Antibody design against a 1,4-alpha-glucan branching enzyme

The target, from Alphaproteobacteria, is all or part of the enzyme: MSSAHPETDHDRIREWAESHGGRPAKVETEGEGGILRLDFQEPDEDLIEIDWTEFFEIFEDRKLALLLPEGRDSRFNKFVSRD

The starting antibody Fv, numbered sequentially along each chain: VH: QVQLVQSGGGLVKPGGSLRLSCAASGFTFSSSEVSWIRQAPGKGLEWVSDIQAGGGETEYADFVKGRLTISRDNVKNSMYLHMNSLRVEDTAVYYCARELLMFDVWGQGTLVTVSA VL: EIVMTQSPGTLSLSPGETATLSCRASQMINFYFGAWYQQRRGQAPRLLIYGDGYRFTDTPDRFRGSGSGTDFILTISRLEPEDFAVYYCQYNVYLPYTFGQGTKLEIK

In silico complex, binder last:
Amino acid sequence: MSSAHPETDHDRIREWAESHGGRPAKVETEGEGGILRLDFQEPDEDLIEIDWTEFFEIFEDRKLALLLPEGRDSRFNKFVSRD
Amino acid sequence: QVQLVQSGGGLVKPGGSLRLSCAASGFTFSSSEVSWIRQAPGKGLEWVSDIQAGGGETEYADFVKGRLTISRDNVKNSMYLHMNSLRVEDTAVYYCARELLMFDVWGQGTLVTVSA
Amino acid sequence: EIVMTQSPGTLSLSPGETATLSCRASQMINFYFGAWYQQRRGQAPRLLIYGDGYRFTDTPDRFRGSGSGTDFILTISRLEPEDFAVYYCQYNVYLPYTFGQGTKLEIK
Repeated sequence: MSSAHPETDHDRIREWAESHGGRPAKVETEGEGGILRLDFQEPDEDLIEIDWTEFFEIFEDRKLALLLPEGRDSRFNKFVSRD
Repeated sequence: QVQLVQSGGGLVKPGGSLRLSCAASGFTFSSSEVSWIRQAPGKGLEWVSDIQAGGGETEYADFVKGRLTISRDNVKNSMYLHMNSLRVEDTAVYYCARELLMFDVWGQGTLVTVSA
Repeated sequence: EIVMTQSPGTLSLSPGETATLSCRASQMINFYFGAWYQQRRGQAPRLLIYGDGYRFTDTPDRFRGSGSGTDFILTISRLEPEDFAVYYCQYNVYLPYTFGQGTKLEIK
């Protein structure tokens, strides 16, 4: 099983997501901010597509990291705490 | 409407088997991580098992490994818990739940009673 | 594994009062991943609060969540009869997922 590593670099996250057909999104919430997702399917009723600028603003504000697969081609991703 | 509808519980003797079912509607099931969570009578919530989106990886709580198996059928928009070698302490209401946000959609619960 | 410990175990109050429920994690946590659930007698749990204080769909504004360090706090002001239920907290980042043991909010 390939290990996953937490990624925080914005360019690497965007490039990984786009190369796997992922789009920046969030769950609809009241107010500013939100809960981030990558959307790999068209369309998702519970997700709001956003641009990468908004995505990374939330990502940095909430001190997130993204676990990405290492050493294999997979769409697995999971948001975790940067700590 | 987004919902999870459960079936398949019942009364079984120790050592017996059951299959619990959880049918999804109103959302893209194949893209959703889903779990089984149980609650023994008068007790709190206890996570049992998880299956990732797609036909994804599975995880199990230590107390059920080797006895319970989670599976999904994305064509039927359904998830299952195959229960074997059941023990009296497995008596609980079993919930299925979607993890999109947190556990934001819950099934109605299915009672499993294991009794001699 | 992160253990969530709720207090008090039982809280006895009257309608109209304010309840404060506490949940302590065994280590520092990112409250982005915290959640509160309500379970009324005979019903499935439902999500109330997620992230760092977002109210889920249909959660009344008298429910307020906050977090600092290792502690989640749920405050329920102007208690209504339907609020007397069991409340569970959760930190939803890593498997195995764990819940707090619950706080029962009951009528005095």

All structures and binding effects here are computed predictions, not measurements.

Heavy-chain Ser31 in CDR-H1 has no stable contact with the target, and light-chain Tyr94 in CDR-L3 only grazes target Val80 and Ser81. What would you expect from heavy-chain S31D + light-chain Y94F?

Result: Expect weaker binding. Asp31 packs against target Gln41 and forms a salt bridge with Arg75, but also sits near the like-charged Asp39, while Phe94 makes no lasting contact. Repulsion may contribute, though neither swap can be blamed alone. The starting design remains the running best.

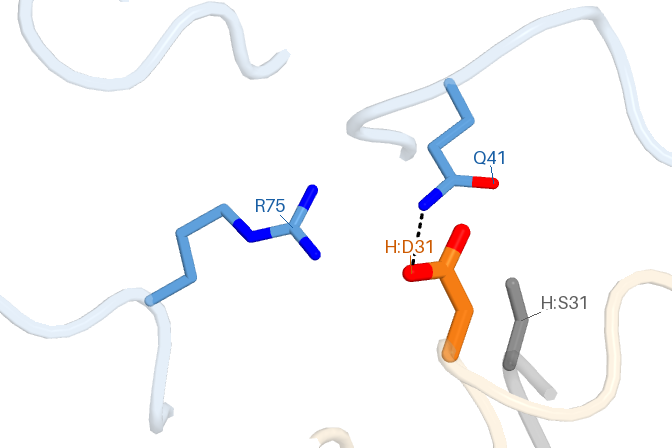
Heavy-chain S31D with target Gln41 and Arg75, showing the old side chain in gray, the new one in orange and target residues in blue. Each close-up shows one of several predicted models, with close polar atoms joined by dashes; only those that persist from model to model count as bonds in the text.

Light-chain Tyr32 in CDR-L1 lies against target Ile35, Arg62 and Leu64 and hydrogen-bonds to the backbone of Leu36. Compare light-chain Y32S with the running best: which binds more tightly?

Result: The running best, by a wide predicted margin. The variant cannot be placed reliably on the target. Serine keeps a hydroxyl, but is probably too short to reach that backbone or cover the nonpolar side chains.

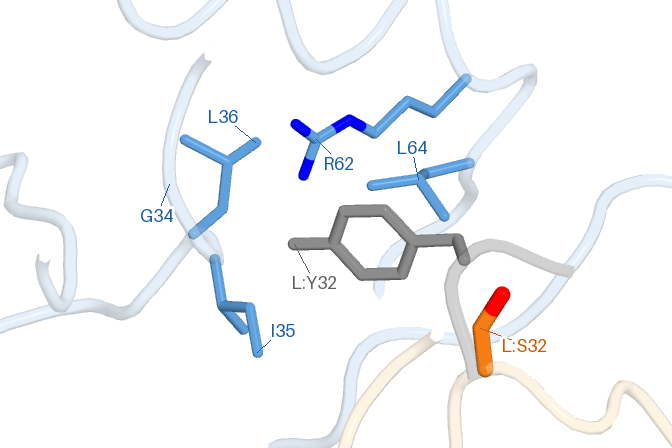
Light-chain Y32S with target Ile35, Leu36, Arg62 and Leu64.

Heavy-chain Glu33 in CDR-H1 brushes target Lys78, and light-chain Gly51 in CDR-L2 brushes target Ile35. Would heavy-chain E33D + light-chain G51K be an upgrade?

Result: No, a large predicted downgrade, with no dependable binding pose. A long, charged lysine may not fit beside target Ile35, but the shortened acid could also matter.

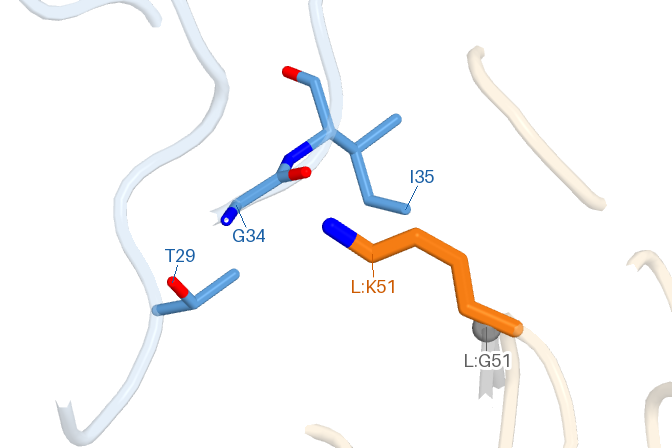
Light-chain G51K laid onto the earlier pose, with target Thr29, Gly34 and Ile35.

Light-chain Tyr91 in CDR-L3 makes only glancing contact with target Ser81, as light-chain Gly51 does with Ile35. Is light-chain G51Y + Y91F likely to strengthen binding?

Result: No, it is predicted to weaken it greatly, and the pose becomes uncertain. Adding a whole ring at position 51 seems more disruptive than removing a hydroxyl at 91, although this pair cannot separate the two.

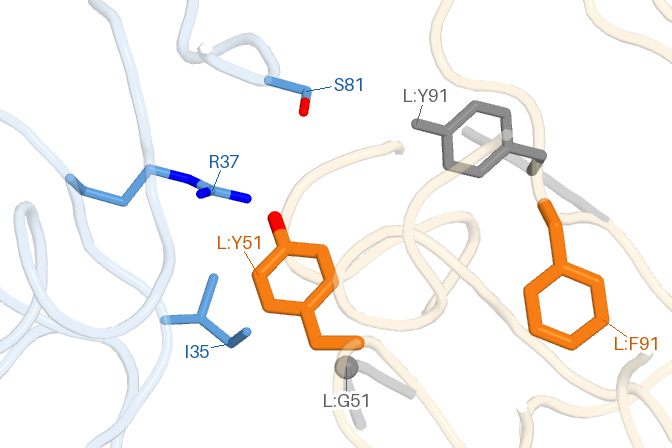
Light-chain G51Y + Y91F laid onto the earlier pose, with target Ile35, Arg37 and Ser81.

Heavy-chain Glu57 in CDR-H2 forms a salt bridge with target Arg72. How does heavy-chain E57D alter recognition of the target?

Result: Predicted recognition is about the same, and the swap is not kept. The shorter Asp57 loses the bridge and finds no regular partner. That bridge may be worth little, as is common when water competes for the charges.

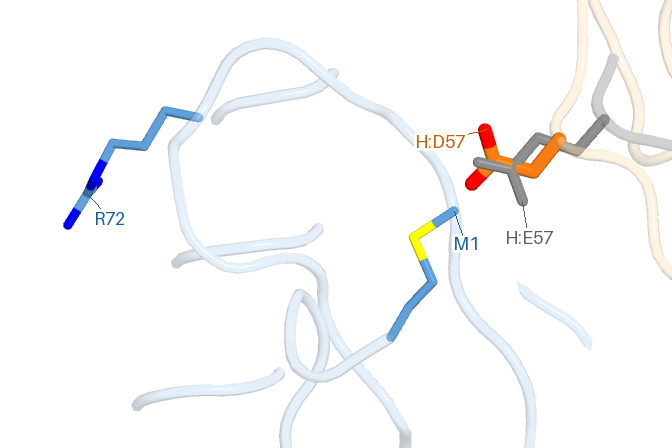
Heavy-chain E57D with target Met1 and Arg72.

Return to light-chain Tyr32, with its ring against target Ile35, Arg62 and Leu64 and its hydrogen bond to Leu36. How does light-chain Y32L compare with the running best?

Result: It is predicted to underperform badly, with no trustworthy pose. Serine offered a hydroxyl and leucine offers nonpolar bulk, yet neither suffices. The site seems to need tyrosine's combination of a flat ring and a polar tip.

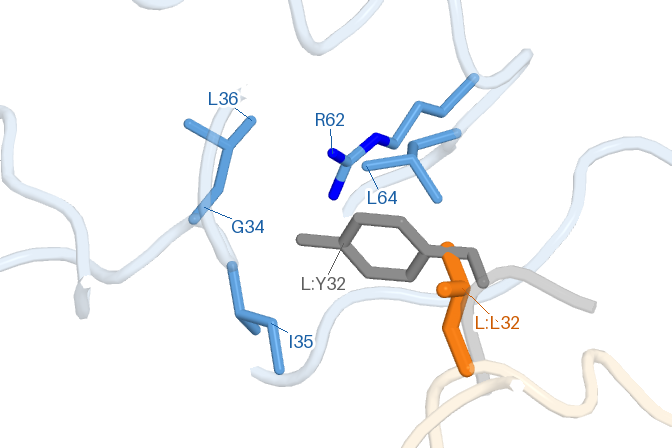
Light-chain Y32L with target Ile35, Leu36, Arg62 and Leu64.

Light-chain Asn30 in CDR-L1 hydrogen-bonds to the backbone of target Arg62 and to Ser81, against which it also rests. What would you expect from light-chain N30Y?

Result: Expect much weaker binding. No convincing complex emerges. A compact amide can link these parts of the target, whereas tyrosine is probably too large to sit between them and make the same bonds.

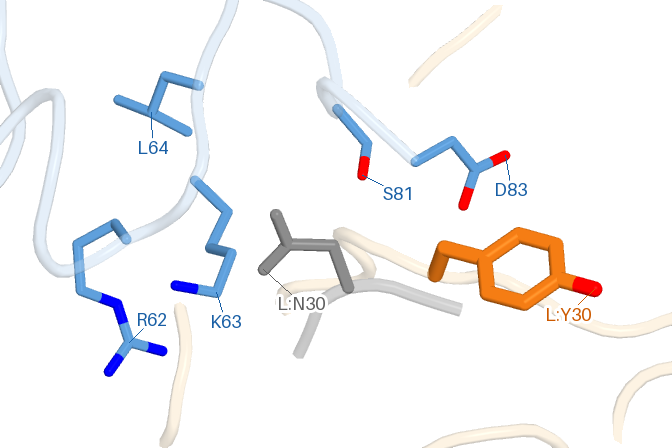
Light-chain N30Y laid onto the earlier pose, with target Arg62, Lys63, Leu64 and Ser81.

Heavy-chain Ser32 in CDR-H1 has no consistent partner on the target. Which binds more tightly, heavy-chain S32K or the running best?

Result: The S32K variant, by prediction, and it becomes the running best. Lys32 forms salt bridges with target Asp44 and Asp46 and packs against the latter. Its length and positive charge appear to suit this acidic loop. Elsewhere, heavy-chain Leu100 gains contact with target Val27, and light-chain Tyr54 loses its hydrogen bond to the target Gly34 backbone.

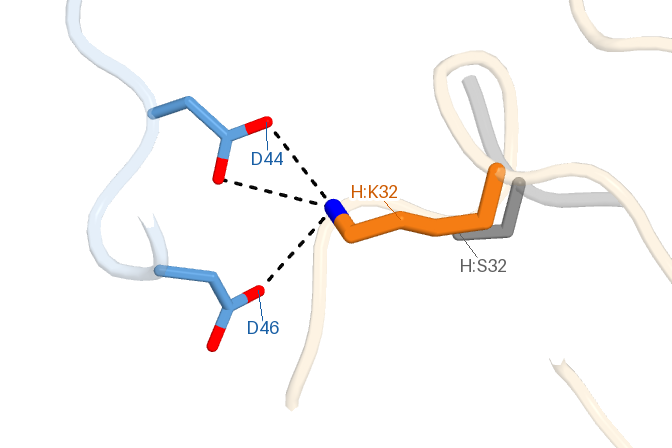
Heavy-chain S32K with target Asp44 and Asp46.

Light-chain Tyr50, a framework residue, packs against target Thr29 and Ile35, while light-chain Tyr32 touches Ile35, Leu36, Arg62 and Leu64. Suppose someone swapped in light-chain Y32E + Y50I. Would that be an upgrade?

Result: No, a steep predicted downgrade that leaves the pose in doubt. Both rings around target Ile35 are gone, and a charge is introduced beside nonpolar residues. The earlier designs suggest that losing Tyr32 could be enough, so the cost of Y50I is unknown.

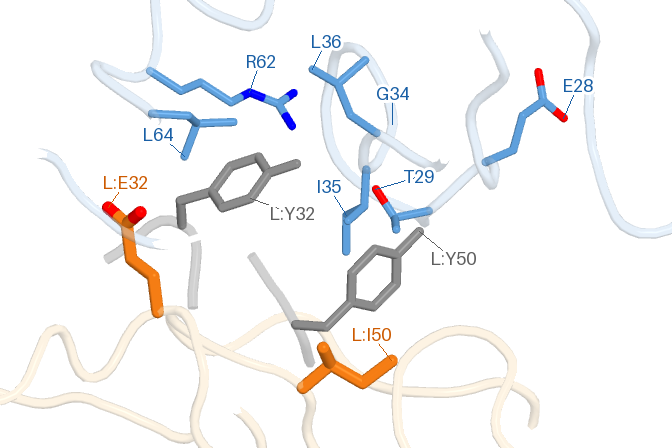
Light-chain Y32E + Y50I with target Thr29, Ile35, Leu36, Arg62 and Leu64.

In the running best, heavy-chain Ser31 now touches target Gln41 and hydrogen-bonds to Asp44. Is heavy-chain S31Y likely to strengthen binding?

Result: No, it is probably neutral, so serine stays. Tyr31 packs against target Gln41 and Asp44 and hydrogen-bonds to the backbone of Glu42. There seems to be room for a large residue, but the new contacts may merely replace the old.

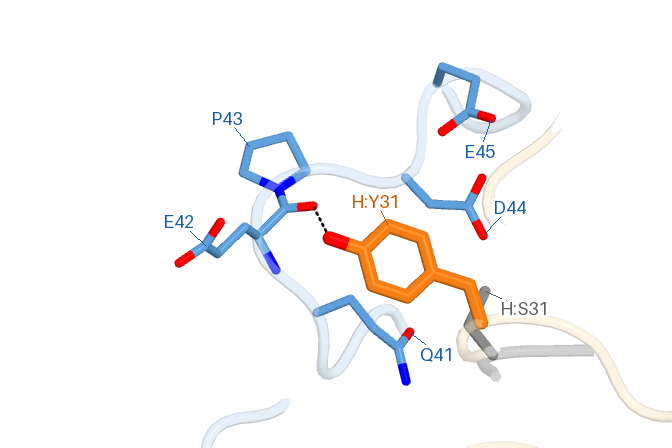
Heavy-chain S31Y with the target loop from Gln41 to Glu45.

Light-chain Gly51, having no side chain, only just meets target Ile35. How does light-chain G51A alter recognition?

Result: Predicted recognition worsens. Ala51 still only skims target Ile35, and neighbouring light-chain Tyr50 loses its packing against that residue. Small gains elsewhere do not compensate. Even a methyl group may disturb the local fit or a backbone shape that glycine allows.

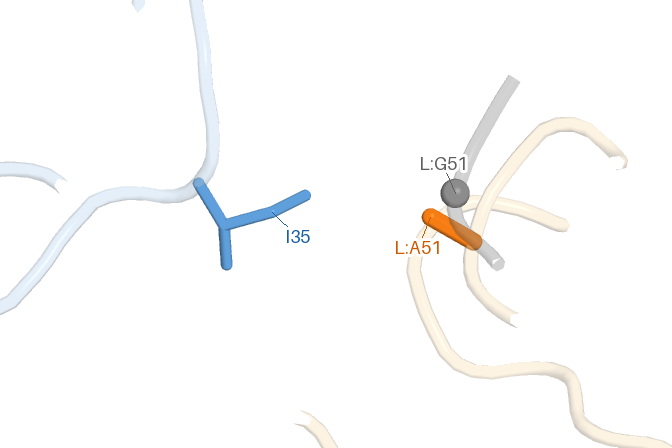
Light-chain G51A with target Ile35.

Heavy-chain Ser31 still rests against target Gln41 and bonds to Asp44. How does heavy-chain S31K fare against the running best?

Result: It probably outperforms it, and becomes the new running best. Lys31 forms a salt bridge with target Asp39, hydrogen-bonds to the backbones of Phe40 and Glu42, and packs against Asp44, though it also approaches the like-charged Arg23. Since tyrosine was neutral and aspartate was part of a weaker design, positive charge seems to matter more here than size.

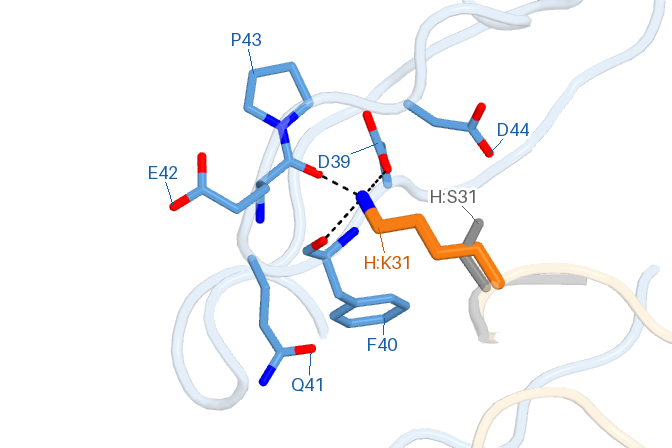
Heavy-chain S31K with the target stretch from Asp39 to Asp44.

Light-chain Gly51 remains in faint contact with the nonpolar target Ile35. What would you expect from light-chain G51V?

Result: Expect far weaker binding. Val51 does pack against target Ile35, and heavy-chain Glu99 gains a salt bridge with target Lys78, but light-chain Asn30 loses its hydrogen bond to target Ser81. Valine costs more than alanine, which suggests that added bulk strains the fit. A new hydrophobic contact is not automatically a gain.

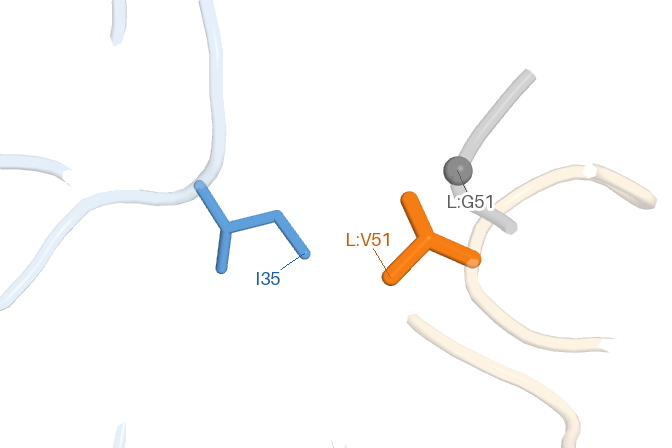
Light-chain G51V with target Ile35.

Heavy-chain Leu101 in CDR-H3 packs against target Val27 and Ile35, while light-chain Leu95 in CDR-L3 has no persistent contact. Compare heavy-chain L101V + light-chain L95Y with the running best: which binds more tightly?

Result: The variant is predicted to, and both swaps are carried forward. Val101 keeps leucine's partners, and Tyr95 lightly touches target Lys78. These modest changes do not clearly explain the gain, and neither swap can claim it alone.

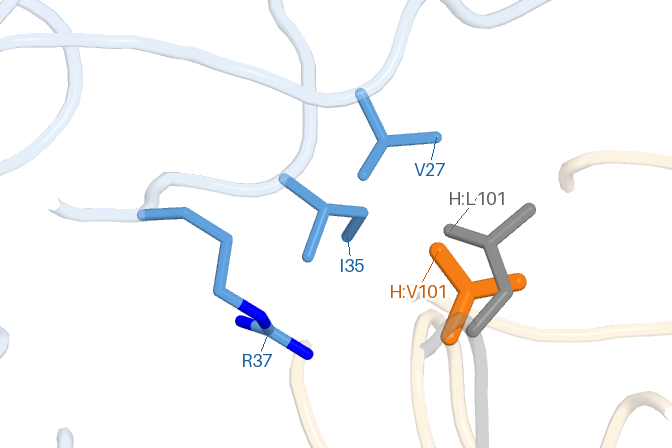
Heavy-chain L101V with target Val27, Ile35 and Arg37.

Heavy-chain Gly56 in CDR-H2 does not engage the target, and light-chain Val93 in CDR-L3 packs against target Val80. Would heavy-chain G56S + light-chain V93G be an upgrade?

Result: No, more of a wash in predicted binding, and neither is kept. Ser56 finds no partner, while Gly93 trades side-chain packing for a backbone-to-backbone hydrogen bond with target Ser81. Target Lys78 gains a salt bridge with heavy-chain Glu33 and packing from light-chain Tyr95. Gains and losses may cancel.

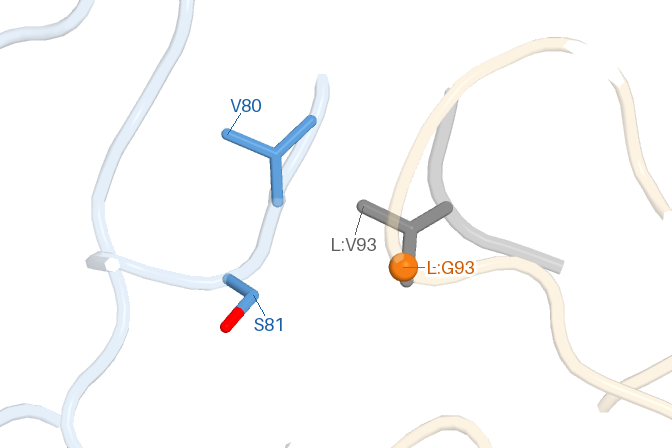
Light-chain V93G with target Val80 and Ser81.

Heavy-chain Glu57 now hydrogen-bonds to target Ser74 and touches Phe76, besides bridging to Arg72. Is heavy-chain E57H likely to strengthen binding?

Result: No, it is probably neutral, and glutamate stays. His57 retains only the packing against target Phe76, while light-chain Tyr95 settles against target Lys78. As with aspartate, the Arg72 bridge appears dispensable.

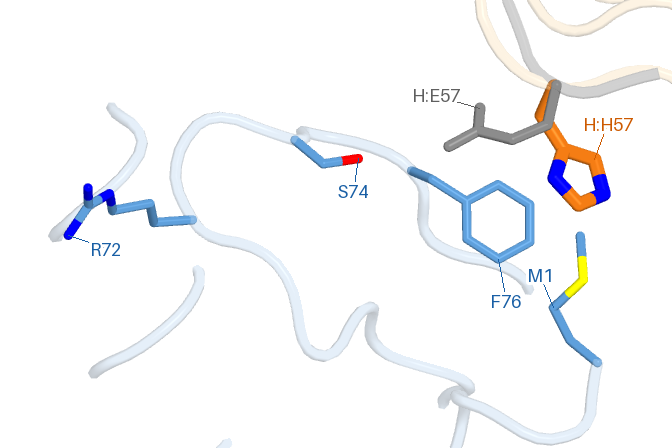
Heavy-chain E57H with target Arg72, Ser74 and Phe76.

With heavy-chain Glu57 still contacting target Arg72, Ser74 and Phe76, and light-chain Val93 against target Val80, how does heavy-chain E57H + light-chain V93G alter recognition?

Result: Predicted recognition is essentially unchanged, so the running best stands. His57 touches target Phe76 and hydrogen-bonds to Ser2. Gly93 again bonds to the target Ser81 backbone, but light-chain Tyr94 loses its own bond there, and the extra contacts with target Lys78 return. Both positions seem tolerant of these swaps.

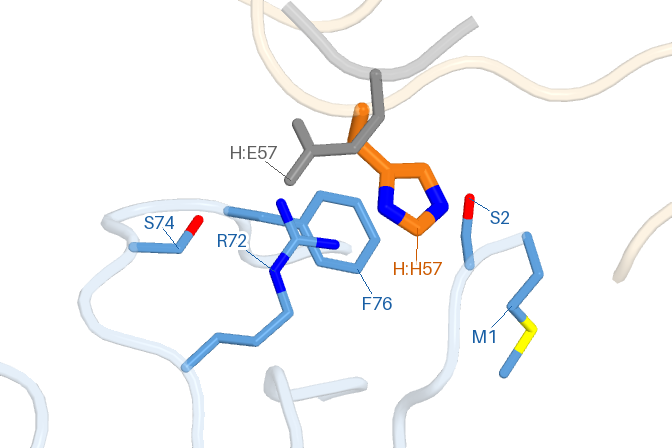
Heavy-chain E57H with target Ser2, Arg72, Ser74 and Phe76.

Heavy-chain Gly54 in CDR-H2 makes no sustained contact with the target. How does heavy-chain G54D compare with the running best?

Result: It probably matches it, and is not adopted. Asp54 also stays clear of the target, so its charge presumably has little to act on.

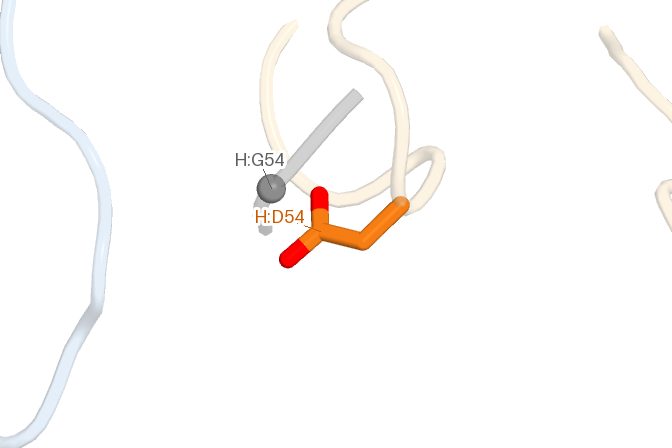
Heavy-chain G54D with the earlier binder laid onto the new pose, and no target residue near enough to draw.

The best design overall carries heavy-chain S31K + S32K + L101V and light-chain L95Y. Its interface is modelled with confidence, and it is predicted to bind far better than the starting design.

Its sequence is: VH: QVQLVQSGGGLVKPGGSLRLSCAASGFTFSKKEVSWIRQAPGKGLEWVSDIQAGGGETEYADFVKGRLTISRDNVKNSMYLHMNSLRVEDTAVYYCARELVMFDVWGQGTLVTVSA VL: EIVMTQSPGTLSLSPGETATLSCRASQMINFYFGAWYQQRRGQAPRLLIYGDGYRFTDTPDRFRGSGSGTDFILTISRLEPEDFAVYYCQYNVYYPYTFGQGTKLEIK

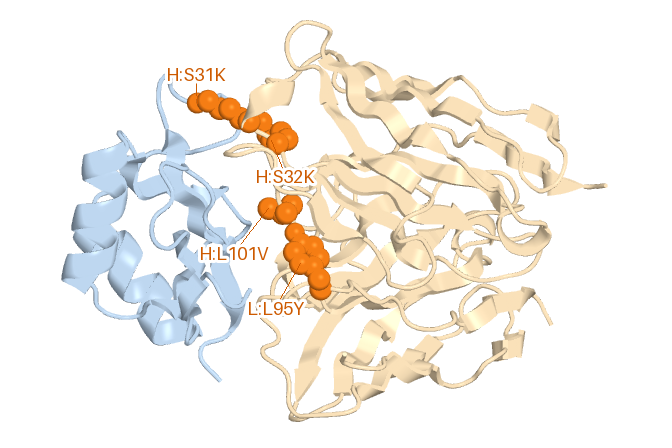
The final complex, with the target in pale blue, the binder in pale orange and side chains that differ from the start as orange spheres.

So what does this target want? The predictions favor long, positive side chains facing its acidic stretch: heavy-chain Lys31 at target Asp39, and heavy-chain Lys32 at Asp44 and Asp46, where heavy-chain Arg98 also pairs with Asp46. Around target Val27 and Ile35 they favor nonpolar cover, supplied by heavy-chain Leu100 and Val101 and light-chain Tyr50. Val101 is supported only together with light-chain Tyr95.

They also favor preserving CDR-L1, with the ring and hydroxyl of light-chain Tyr32 at target Ile35, Leu36, Arg62 and Leu64, and the small amide of light-chain Asn30 between target Arg62 and Ser81. Light-chain Phe33 packs against target Leu64 and Phe79 to Ser81, and light-chain Asp52 and Arg55 pair with target Arg62 and Glu30, though none of these was varied.

The swaps tried at heavy-chain 54, 56 and 57 and light-chain 93 make little predicted difference. What the predictions warn against is replacing light-chain Tyr32, putting a bulky ring at light-chain 30, adding a side chain to light-chain Gly51 and, less certainly, placing an acid at heavy-chain 31.